The target is the exodeoxyribonuclease 7 small subunit from Caulobacter vibrioides.

Target sequence: MTDAANPPADISALSFEEALSQLERIVQELESGQAALERSIDIYERGAALKAHCEKKLEAARLKVEKIVLGQGGAVAAEPAEFN

Starting antibody Fv, with the heavy chain (HC) and light chain (LC) each numbered sequentially: VH: EVQLLESGGGLVQPGGSLRLSCAASGFTISSSGMSWVRQAPGKGLEWVSSIERGGGRTYYADSVKGRFTISRDNSKNTLYLQMNSLRAEDTAVYYCARIYTPDDDSLIFLDVWGQGTTVTVSS VL: QAVLTQPASLSASPGASASLTCTLRSGIIVEYYIIYWYQQKPGSPPQYLLRYYDDSAKQQGSGVPSRFSGSKDASANAGILLISGLQSEDEADYYCMILLGYGMVFGGGTKLTVL

A model of the two together, with the target as the first chain:
């Protein structure tokens, strides 16, 4: 079982883009309905860990942008950056 | 200049114990993850143990789990490997290595290696 | 069944290319793993060469010549280290590695001889 708070090294070493790519492949495999039950459970658990890892990477990026806004002075309050 | 220097190897009987040391210079040992990797004579590399940055979690290969303990002493800038219940298959050159973990933790590889210290387990 | 399998030896001529393979065990799919490569010369510790995930996610070690490159062969379930323009100093042992669980797994290594 993967631990979202302490992911395995093969997940924690992934960049956001690498993790997102794997997550997309896992979602496609699950949606196809082609995997056996045991494999479906395994890739679902990996998908949950990848999702948590992606969220962690996004939050870290948001905090870095928030610090830049605060560090420029004159900003009224810290606001989360938008990445659209 | 970043350097790692292992010591404490030697000849020991099966069931015996040794403590390996790895003195770090040029960086603060607690600022990086650290690893032990061994190489049996004429064989390939085998990961043994790692310790996270800041003295956090420790990890062990199944072959040494319960027998070996990785630790560090920040006041001496030194990494240790306590090896108990030694077996003949533990005979190897033991390398100390630094885990390169930049702030984003997306690059994890062994960037600095020591010269190794030799452990021989035989009767 | 070994997690990573590398051929024990490989020979190639100076100026030619060498393609070193690292095959993952069945059930460990190469497309999900970053493949790390290390070089070891006789009497020396290993040195990091590069890592490869895909063409958009790869990294060359500091000071490692561009003639060293990584790739994958998904149909063979293998990582590949390509060394082009072989030089005599490229004669060494080469190890692949993956991160697995909370640890590292090395291949058995390939001894490259440059004739």
């Amino acid at each position: 079982m993967t631990d979202a708070a302490n992911p395995p090294a093969d997940i924690s070493a992934l960049s956001f883009e690498e993790a997102l790519s794997q997550l997309e492949r896992i979602v496609q495999e699950l949606e196809s309905g082609q995997a056996a039950l045991e494999r479906s459970i395994d890739i679902y658990e990996r998908g949950a860990a990848l999702k948590a890892h992606c969220e962690k990477k996004l939050e870290a990026a948001r905090l870095k942008v928030e610090k830049i806004v605060l560090g420029q002075g004159g900003a009224v309050a810290a606001e989360p950056a938008e990445f659209n | 200049e970043v350097q790692l220097l292992e010591s404490g190897g030697g000849l020991v009987q099966p069931g015996g114990s040794l403590r390996l040391s790895c003195a770090a210079s040029g960086f603060t040992i607690s600022s990086s993850g650290m690893s032990w990797v061994r190489q049996a004579p004429g064989k390939g590399l085998e990961w043994v143990s790692s310790i996270e940055r800041g003295g956090g979690r420790t990890y062990y290969a199944d072959s040494v789990k319960g027998r070996f303990t990785i630790s560090r002493d920040n006041s001496k800038n030194t990494l240790y490997l306590q090896m108990n219940s030694l077996r003949a298959e533990d005979t190897a050159v033991y390398y100390c290595a630094r885990i390169y973990t930049p702030d984003d933790d997306s690059l994890i590889f062994l960037d600095v290696w020591g010269q190794g210290t030799t452990v021989t387990v035989s009767s | 069944q070994a997690v990573l399998t590398q051929p024990a030896s490989l020979s190639a001529s100076p100026g030619a290319s060498a393609s070193l393979t690292c095959t993952l065990r069945s059930g460990i799919i190469v497309e999900y793993y970053i493949i790390y490569w290390y070089q070891q010369k006789p009497g020396s510790p290993p040195q990091y060469l590069l890592r490869y995930y895909d063409d958009s996610a790869k990294q060359q070690g500091s000071g490692v010549p561009s003639r060293f490159s990584g790739s994958k062969d998904a149909s063979a379930n293998a990582g590949i280290l390509l060394i082009s323009g072989l030089q005599s100093e490229d004669e060494a042992d080469y190890y692949c590695m993956i991160l697995l669980g909370y640890g590292m797994v090395f291949g058995g290594g390939t001894k490259l001889t440059v004739l």

All structures and binding effects here are computed, and would need confirming by experiment.

The first mutant combines HC E52H with LC G101I. In the starting design, which serves as the parent, HC E52 only grazes target N6, while LC G101 in CDR-L3 makes a main-chain hydrogen bond with the backbone of target A9. The mutant is predicted to perform worse than the parent. It has no reliable pose, so the cause is uncertain, though a branched side chain may hinder the close backbone approach that glycine allows.

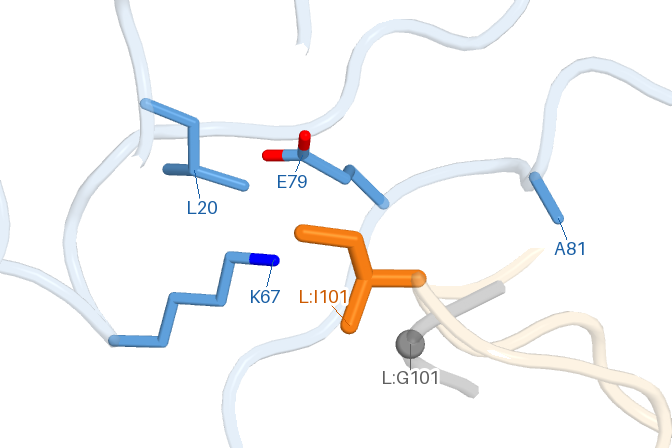
LC G101I with the parent laid onto the new pose, showing the old side chain in gray, the new one in orange, and target L20, K67, E79 and A81 in blue. Dashes in these pictures mark polar contacts in a single prediction; the text follows the consensus of the predictions, so the two can differ.

Next come HC R57N, LC I34Y and LC Y102L. HC R57 in CDR-H2 hydrogen-bonds to target N6, LC I34 in CDR-L1 rests on target A13 and L14, and LC Y102 in CDR-L3 lies along target N6 to P8, bonding to the N6 backbone. Modelled in the complex, this mutant seems no different as a binder, and the parent stays. LC Y34 bonds to target E18 and HC R53 reaches target E82 and F83, but the replaced residues' bonds to N6 disappear, as do salt bridges to target E18 and R25. Gains and losses may cancel.

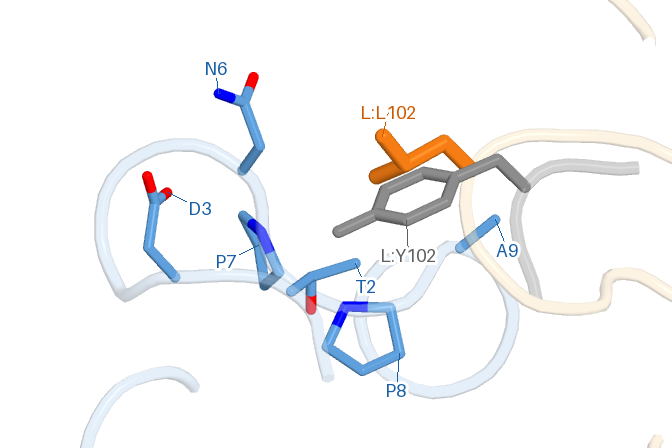
LC Y102L beside target T2, D3 and N6 to A9.

HC R57H, LC I34W and LC G101Y again alter the residues that meet target N6, the A13 and L14 patch, and the A9 backbone. Together they appear to impair predicted binding. No dependable pose emerges, although it is suggestive that this mutant, like the first, puts bulk at LC 101.

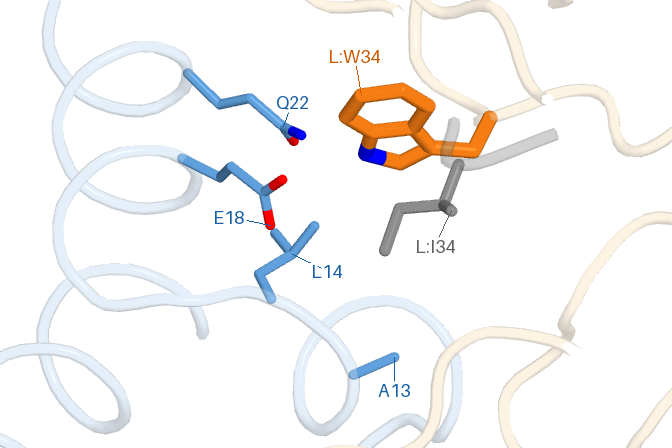
LC I34W with target A13, L14, E18 and Q22.

LC I34Y is now made alone, replacing the isoleucine that lies against target A13 and L14. The prediction is a binder likely tighter than the parent, and it becomes the new parent. The ring keeps contact with L14 while the hydroxyl bonds to target E18, which loses its salt bridge to LC R51 and its packing against LC A57. Tyrosine probably suits a spot where a hydrophobic side chain adjoins a carboxylate. Its benefit also implies that HC R57N and LC Y102L together carried a cost.

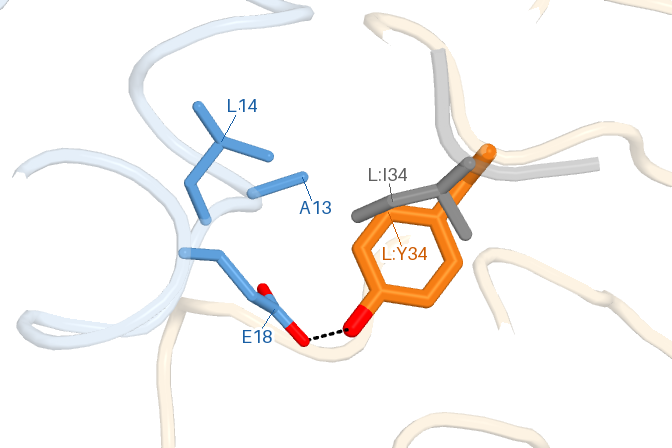
LC I34Y with target A13, L14 and E18.

LC Y36L and LC L99I change a CDR-L1 tyrosine that just brushes target A13 and a CDR-L3 leucine seated on target A9 and D10. In simulations of the complex, the mutant binds far less favorably than the parent. It cannot be placed with confidence. Altered branching at LC 99 could spoil the fit, or the ring at LC 36 could be supporting nearby loops.

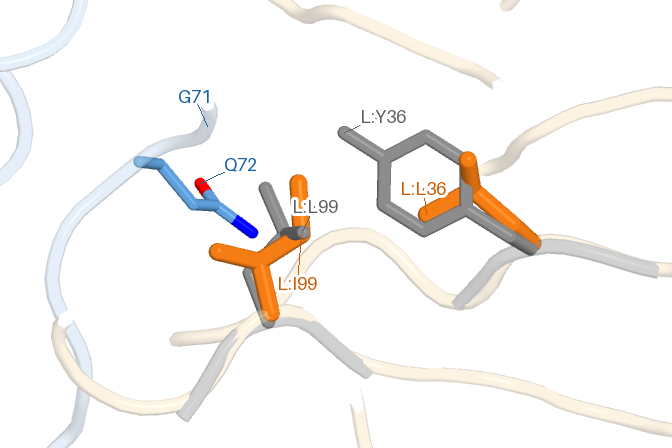
LC L99I and LC Y36L with target G71 and Q72, the parent overlaid on the new pose.

LC Y32T is paired with LC Y102L. LC Y32 in CDR-L1 leans on the target helix at Q22 and R25, with a backbone hydrogen bond to Q22, and LC Y102 covers target N6 to P8. Engineered into the parent, the pair is predicted to loosen binding sharply. There is no trustworthy pose to read, but removing aromatic rings from separate patches plausibly costs too much packing.

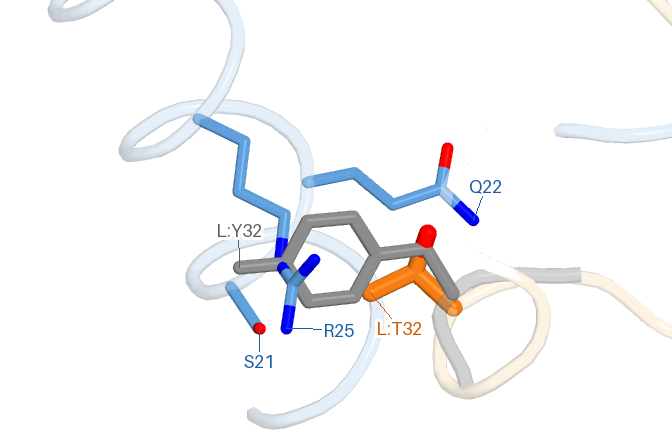
LC Y32T with target S21, Q22 and R25, the parent overlaid on the new pose.

Another mutant carries HC E52N, LC I29W and LC Y34R. HC E52 and LC I29 lie at the fringe, near target N6 and R39 respectively, whereas LC Y34 engages target L14 and E18. It is predicted to perform far worse than the parent. Losing the tyrosine may contribute, but with no settled pose the effect cannot be assigned to any one replacement.

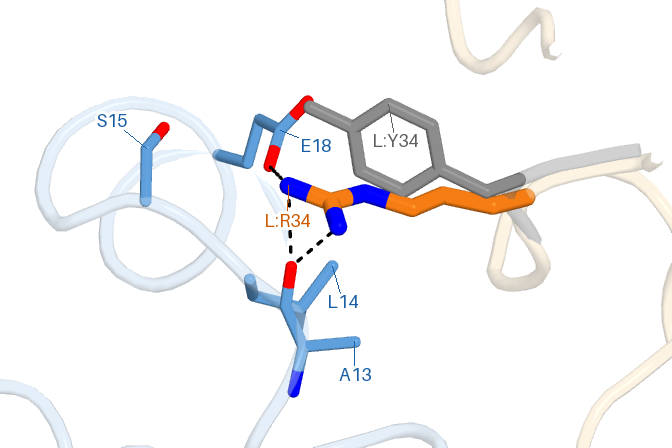
LC Y34R with target A13, L14, S15 and E18.

LC A57Y enlarges a CDR-L2 alanine that now only skims target E18. In the modelled complex it seems a weaker binder. The tyrosine does reach the target, lying against S15 and E18 and hydrogen-bonding to E17, so the contacts do not explain the loss. Possibly, stripping water from this acidic surface costs more than the ring returns.

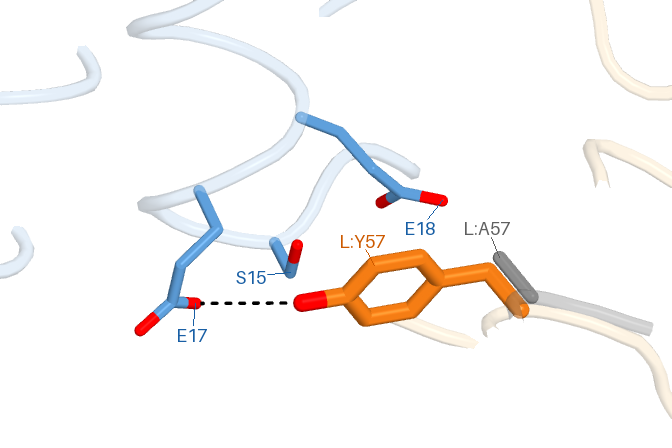
LC A57Y with target S15, E17 and E18.

LC Y32W puts a larger aromatic in place of the tyrosine on target Q22 and R25. It appears to have essentially no effect on predicted binding and is not carried forward. The backbone bond to Q22 survives, and the indole trades R25 for target I26 and R46. HC S106 picks up target A13 and L14, while LC Y53 lets go of L14. This looks like an even exchange of contacts.

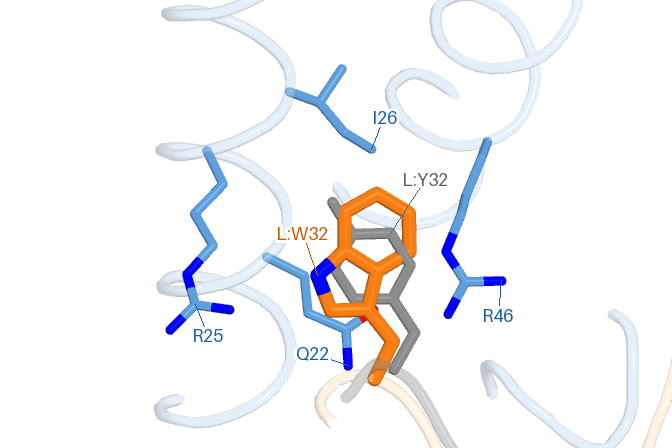
LC Y32W with target Q22, R25, I26 and R46.

LC Y102T shortens the residue that spans target N6, P7 and P8 and bonds to the N6 backbone. The computed result is a binder likely looser than the parent. Threonine hardly reaches this loop, and HC Y59 also loses its bond to N6. New bonds from HC R57 to the backbone of target M1 and A4 apparently do not compensate. A broad ring is probably the better partner for these prolines.

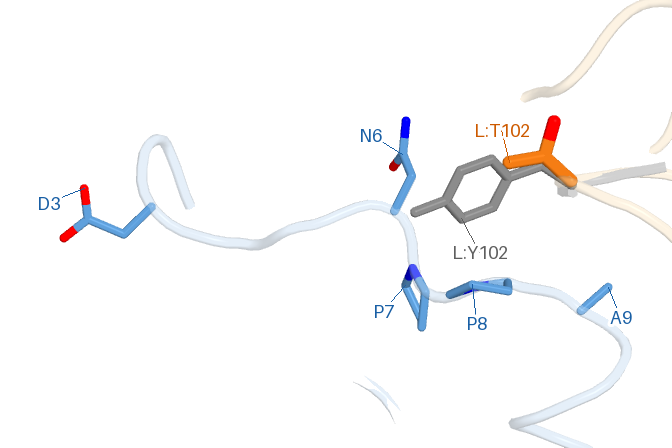
LC Y102T with target D3 and N6 to A9.

LC R51Y and LC Y53L come together. The framework arginine is marginally in touch with target A13, while the CDR-L2 tyrosine sits on target L14 and E18 and hydrogen-bonds to Q22. The simulated mutant binds far less favorably than the parent. No convincing pose is found, and this pair alone cannot tell us which replacement matters.

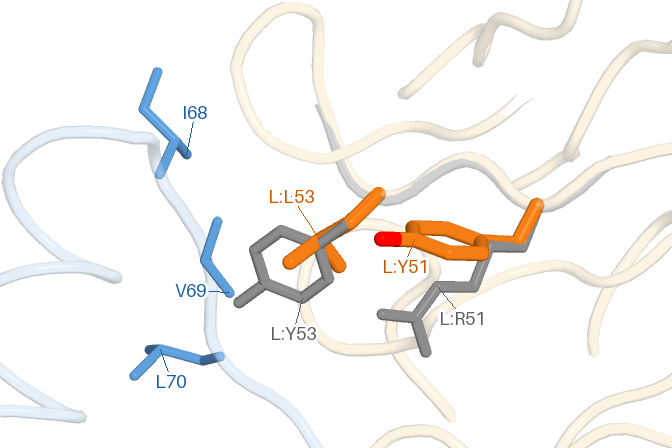
LC Y53L and LC R51Y with target I68, V69 and L70, the parent overlaid on the new pose.

HC D105G is then combined with LC Y32W and LC Y53L. HC D105 in CDR-H3 scarcely meets target S12, and the two tyrosines share target Q22. Built into the parent, these replacements are predicted to tighten binding greatly, and all three pass into the new parent.

LC W32 again covers target Q22, I26 and R46, while LC L53 makes only glancing contact. CDR-H3 settles differently: HC G105 forms a backbone hydrogen bond to target K57, HC D104 and S106 close on target S15, and HC L107 pairs backbones with target A13 as HC I108 leaves it. Glycine's flexibility may permit this fit. LC Y32W was neutral alone, but neither other replacement is isolated, so the gain belongs to the combination.

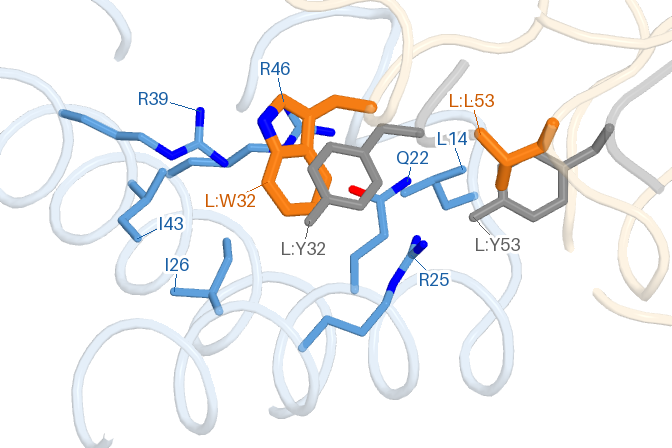
LC Y32W and LC Y53L with target L14, Q22, R25, I26 and R46.

HC R57Y, HC S106W and LC Y34N replace the partners of target N6, of S15, and of L14 and E18, respectively. This mutant is expected to perform far worse than the parent. The pose shifts, with HC W106 contacting target N6, P7, A9 and S12, and HC Y57 moving to target A4. LC N34 has little hold on the target, and the CDR-H3 backbone bonds to target K57 and A13 are gone. The new contacts seem a poor substitute for the arrangement they displace.

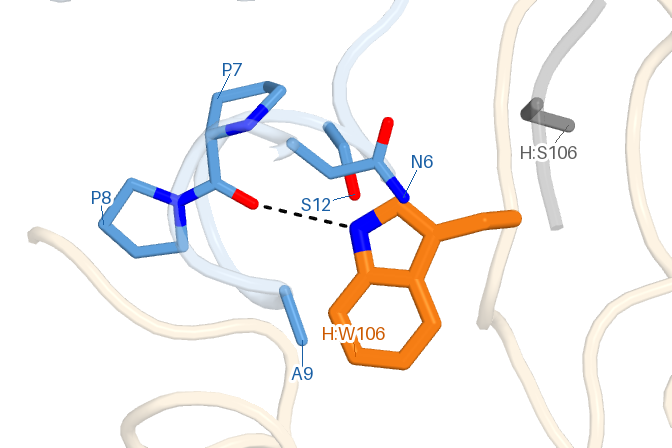
HC S106W with target N6 to A9 and S12, the parent overlaid on the new pose.

LC G103N adds a side chain to a CDR-L3 glycine at the edge of target A9. Modelled with the target, it is seemingly a weaker binder. The asparagine finds no stable partner, and HC D104 comes away from target S15. The effect may be indirect, with glycine allowing a loop shape that larger residues disturb.

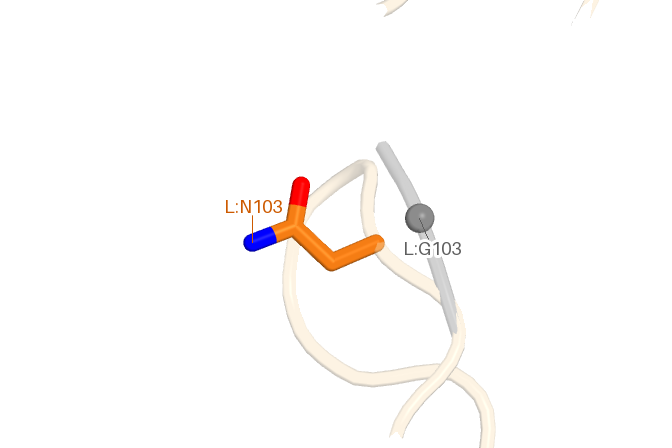
LC G103N, with no target residue near enough to be drawn.

HC G105D and LC W32Y restore two starting residues, alongside LC E31D. In the parent, HC G105 bonds to target K57, LC W32 covers target Q22, I26 and R46, and LC E31 forms a salt bridge with target R25. The set appears to impair modelled binding. LC D31 keeps the bridge, but the pose moves and CDR-H3 gives up its S15 packing and A13 backbone bond on the target, even as HC D104 pairs with K57. This supports a role for HC G105, LC W32 or both.

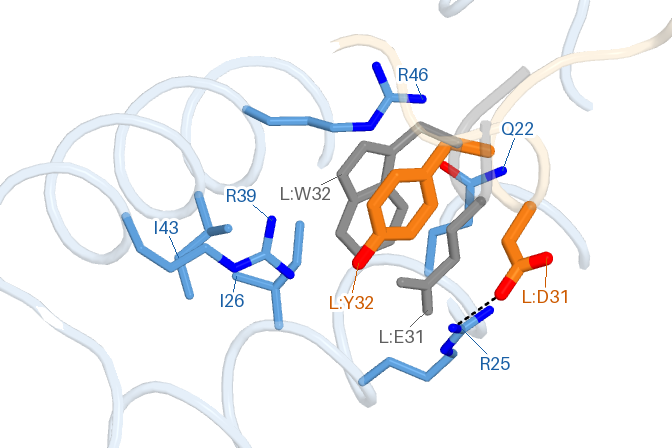
LC W32Y and LC E31D with target Q22, R25, I26 and R46.

LC E31D is also tried with HC F109Y, shortening the acid paired with target R25 and adding a hydroxyl to a CDR-H3 ring that lightly touches target A13. The predicted binder is likely a little tighter, and both replacements enter the parent. The salt bridge persists, LC W32 adds packing against R25, and LC L53 meets target E18, while HC Y109 remains peripheral. The shorter acid may draw CDR-L1 toward the helix, though the two contributions cannot be separated.

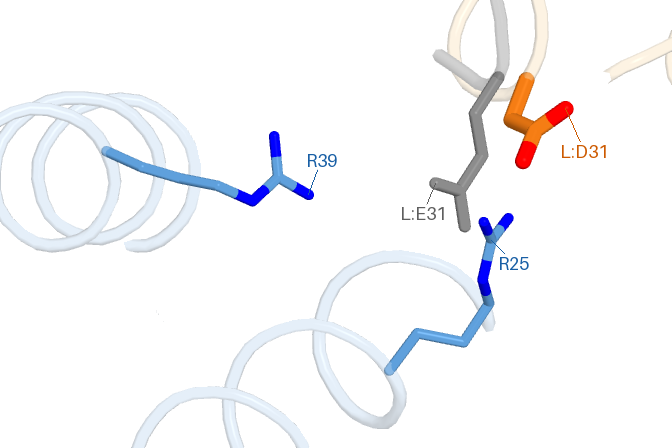
LC E31D with target R25 and R39.

LC I29D, LC W32R and LC Y102M follow. LC I29 grazes target R39, LC W32 lies across target Q22, R25, I26 and R46, and LC Y102 now covers target T2 and N6 to P8, bonding to the D3 and N6 backbone. In simulation, binding is far less favorable than the parent's. The pose is unresolved, but arginine would be an awkward neighbour for R25 and R46, and both aromatic surfaces are lost.

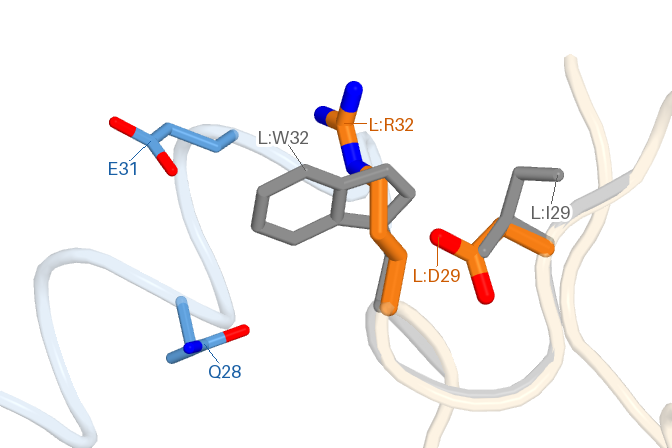
LC W32R and LC I29D with target Q28 and E31, the parent overlaid on the new pose.

HC R57D, LC I29R and LC G103D alter the charge of a hydrogen-bond partner of target N6 and of fringe residues near target R39 and A9. Introduced into the parent, they are predicted to loosen binding greatly. LC R29 sits close to target R25 and R39, where repulsion is likely. The bonds from HC 57 and HC Y59 to N6 vanish, LC W32 slips off R25, and LC D103 has no lasting contact, so several penalties may add up.

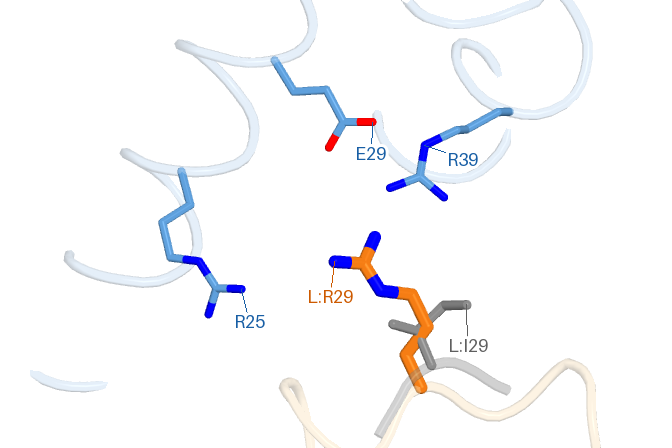
LC I29R with target R25, E29 and R39.

HC R57S and LC Y34R replace the arginine on target N6 and the tyrosine on target L14 and E18. The mutant is predicted to perform slightly worse than the parent. LC R34 forms a salt bridge with E18 and bonds to the target A13 backbone, which may partly offset the lost bonds to N6 and the broken bridge between LC D31 and target R25. Arginine at LC 34 is therefore compatible with a defined pose, at least in this background.

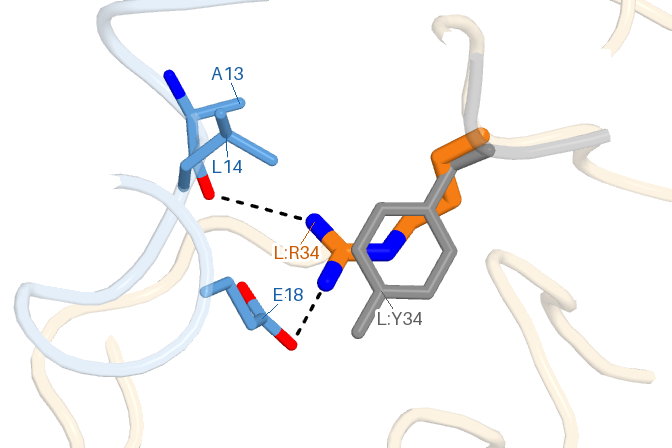
LC Y34R with target A13, L14 and E18.

The best design overall carries HC D105G and F109Y with LC E31D, Y32W, I34Y and Y53L. Its interface is modelled with confidence, and it is predicted to bind far better than the start.

Its sequence: VH: EVQLLESGGGLVQPGGSLRLSCAASGFTISSSGMSWVRQAPGKGLEWVSSIERGGGRTYYADSVKGRFTISRDNSKNTLYLQMNSLRAEDTAVYYCARIYTPDDGSLIYLDVWGQGTTVTVSS VL: QAVLTQPASLSASPGASASLTCTLRSGIIVDWYYIYWYQQKPGSPPQYLLRYLDDSAKQQGSGVPSRFSGSKDASANAGILLISGLQSEDEADYYCMILLGYGMVFGGGTKLTVL

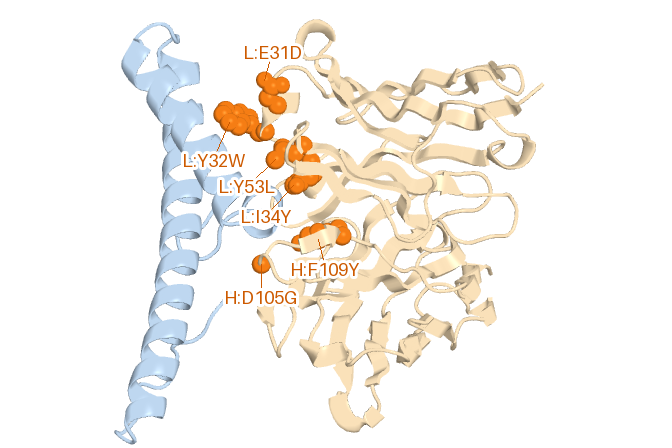
The whole final complex, with the target pale blue, the binder pale orange and side chains that differ from the start as orange spheres.

The predictions favor a binder that holds both the target's N-terminal stretch and the helix bearing E18, Q22 and R25. On the helix side, they favor tyrosine at LC 34 to serve target L14 and E18 at once, a large aromatic at LC 32, and an acid at LC 31 facing target R25. Leucine works at LC 53 in the company of HC G105 and LC W32. Along the N-terminal stretch, they favor tyrosine at LC 102 over the target's prolines, leucine at LC 99 against target A9 and D10, and the hydrogen-bonding side chains of HC R57 and Y59 around target N6.

They also favor small residues where the chains come close: glycine at LC 101 and LC 103, alanine at LC 57, and glycine at HC 105 within a CDR-H3 whose backbone reaches target A13 and K57. They argue against bulk at these sites, removing the rings at LC 32 and LC 102, and positive charge near target R25, R39 and R46. The evidence is most direct at LC 34, 57, 102 and 103, where single replacements change predicted binding, while the other preferences rest on combined replacements and modelled contacts.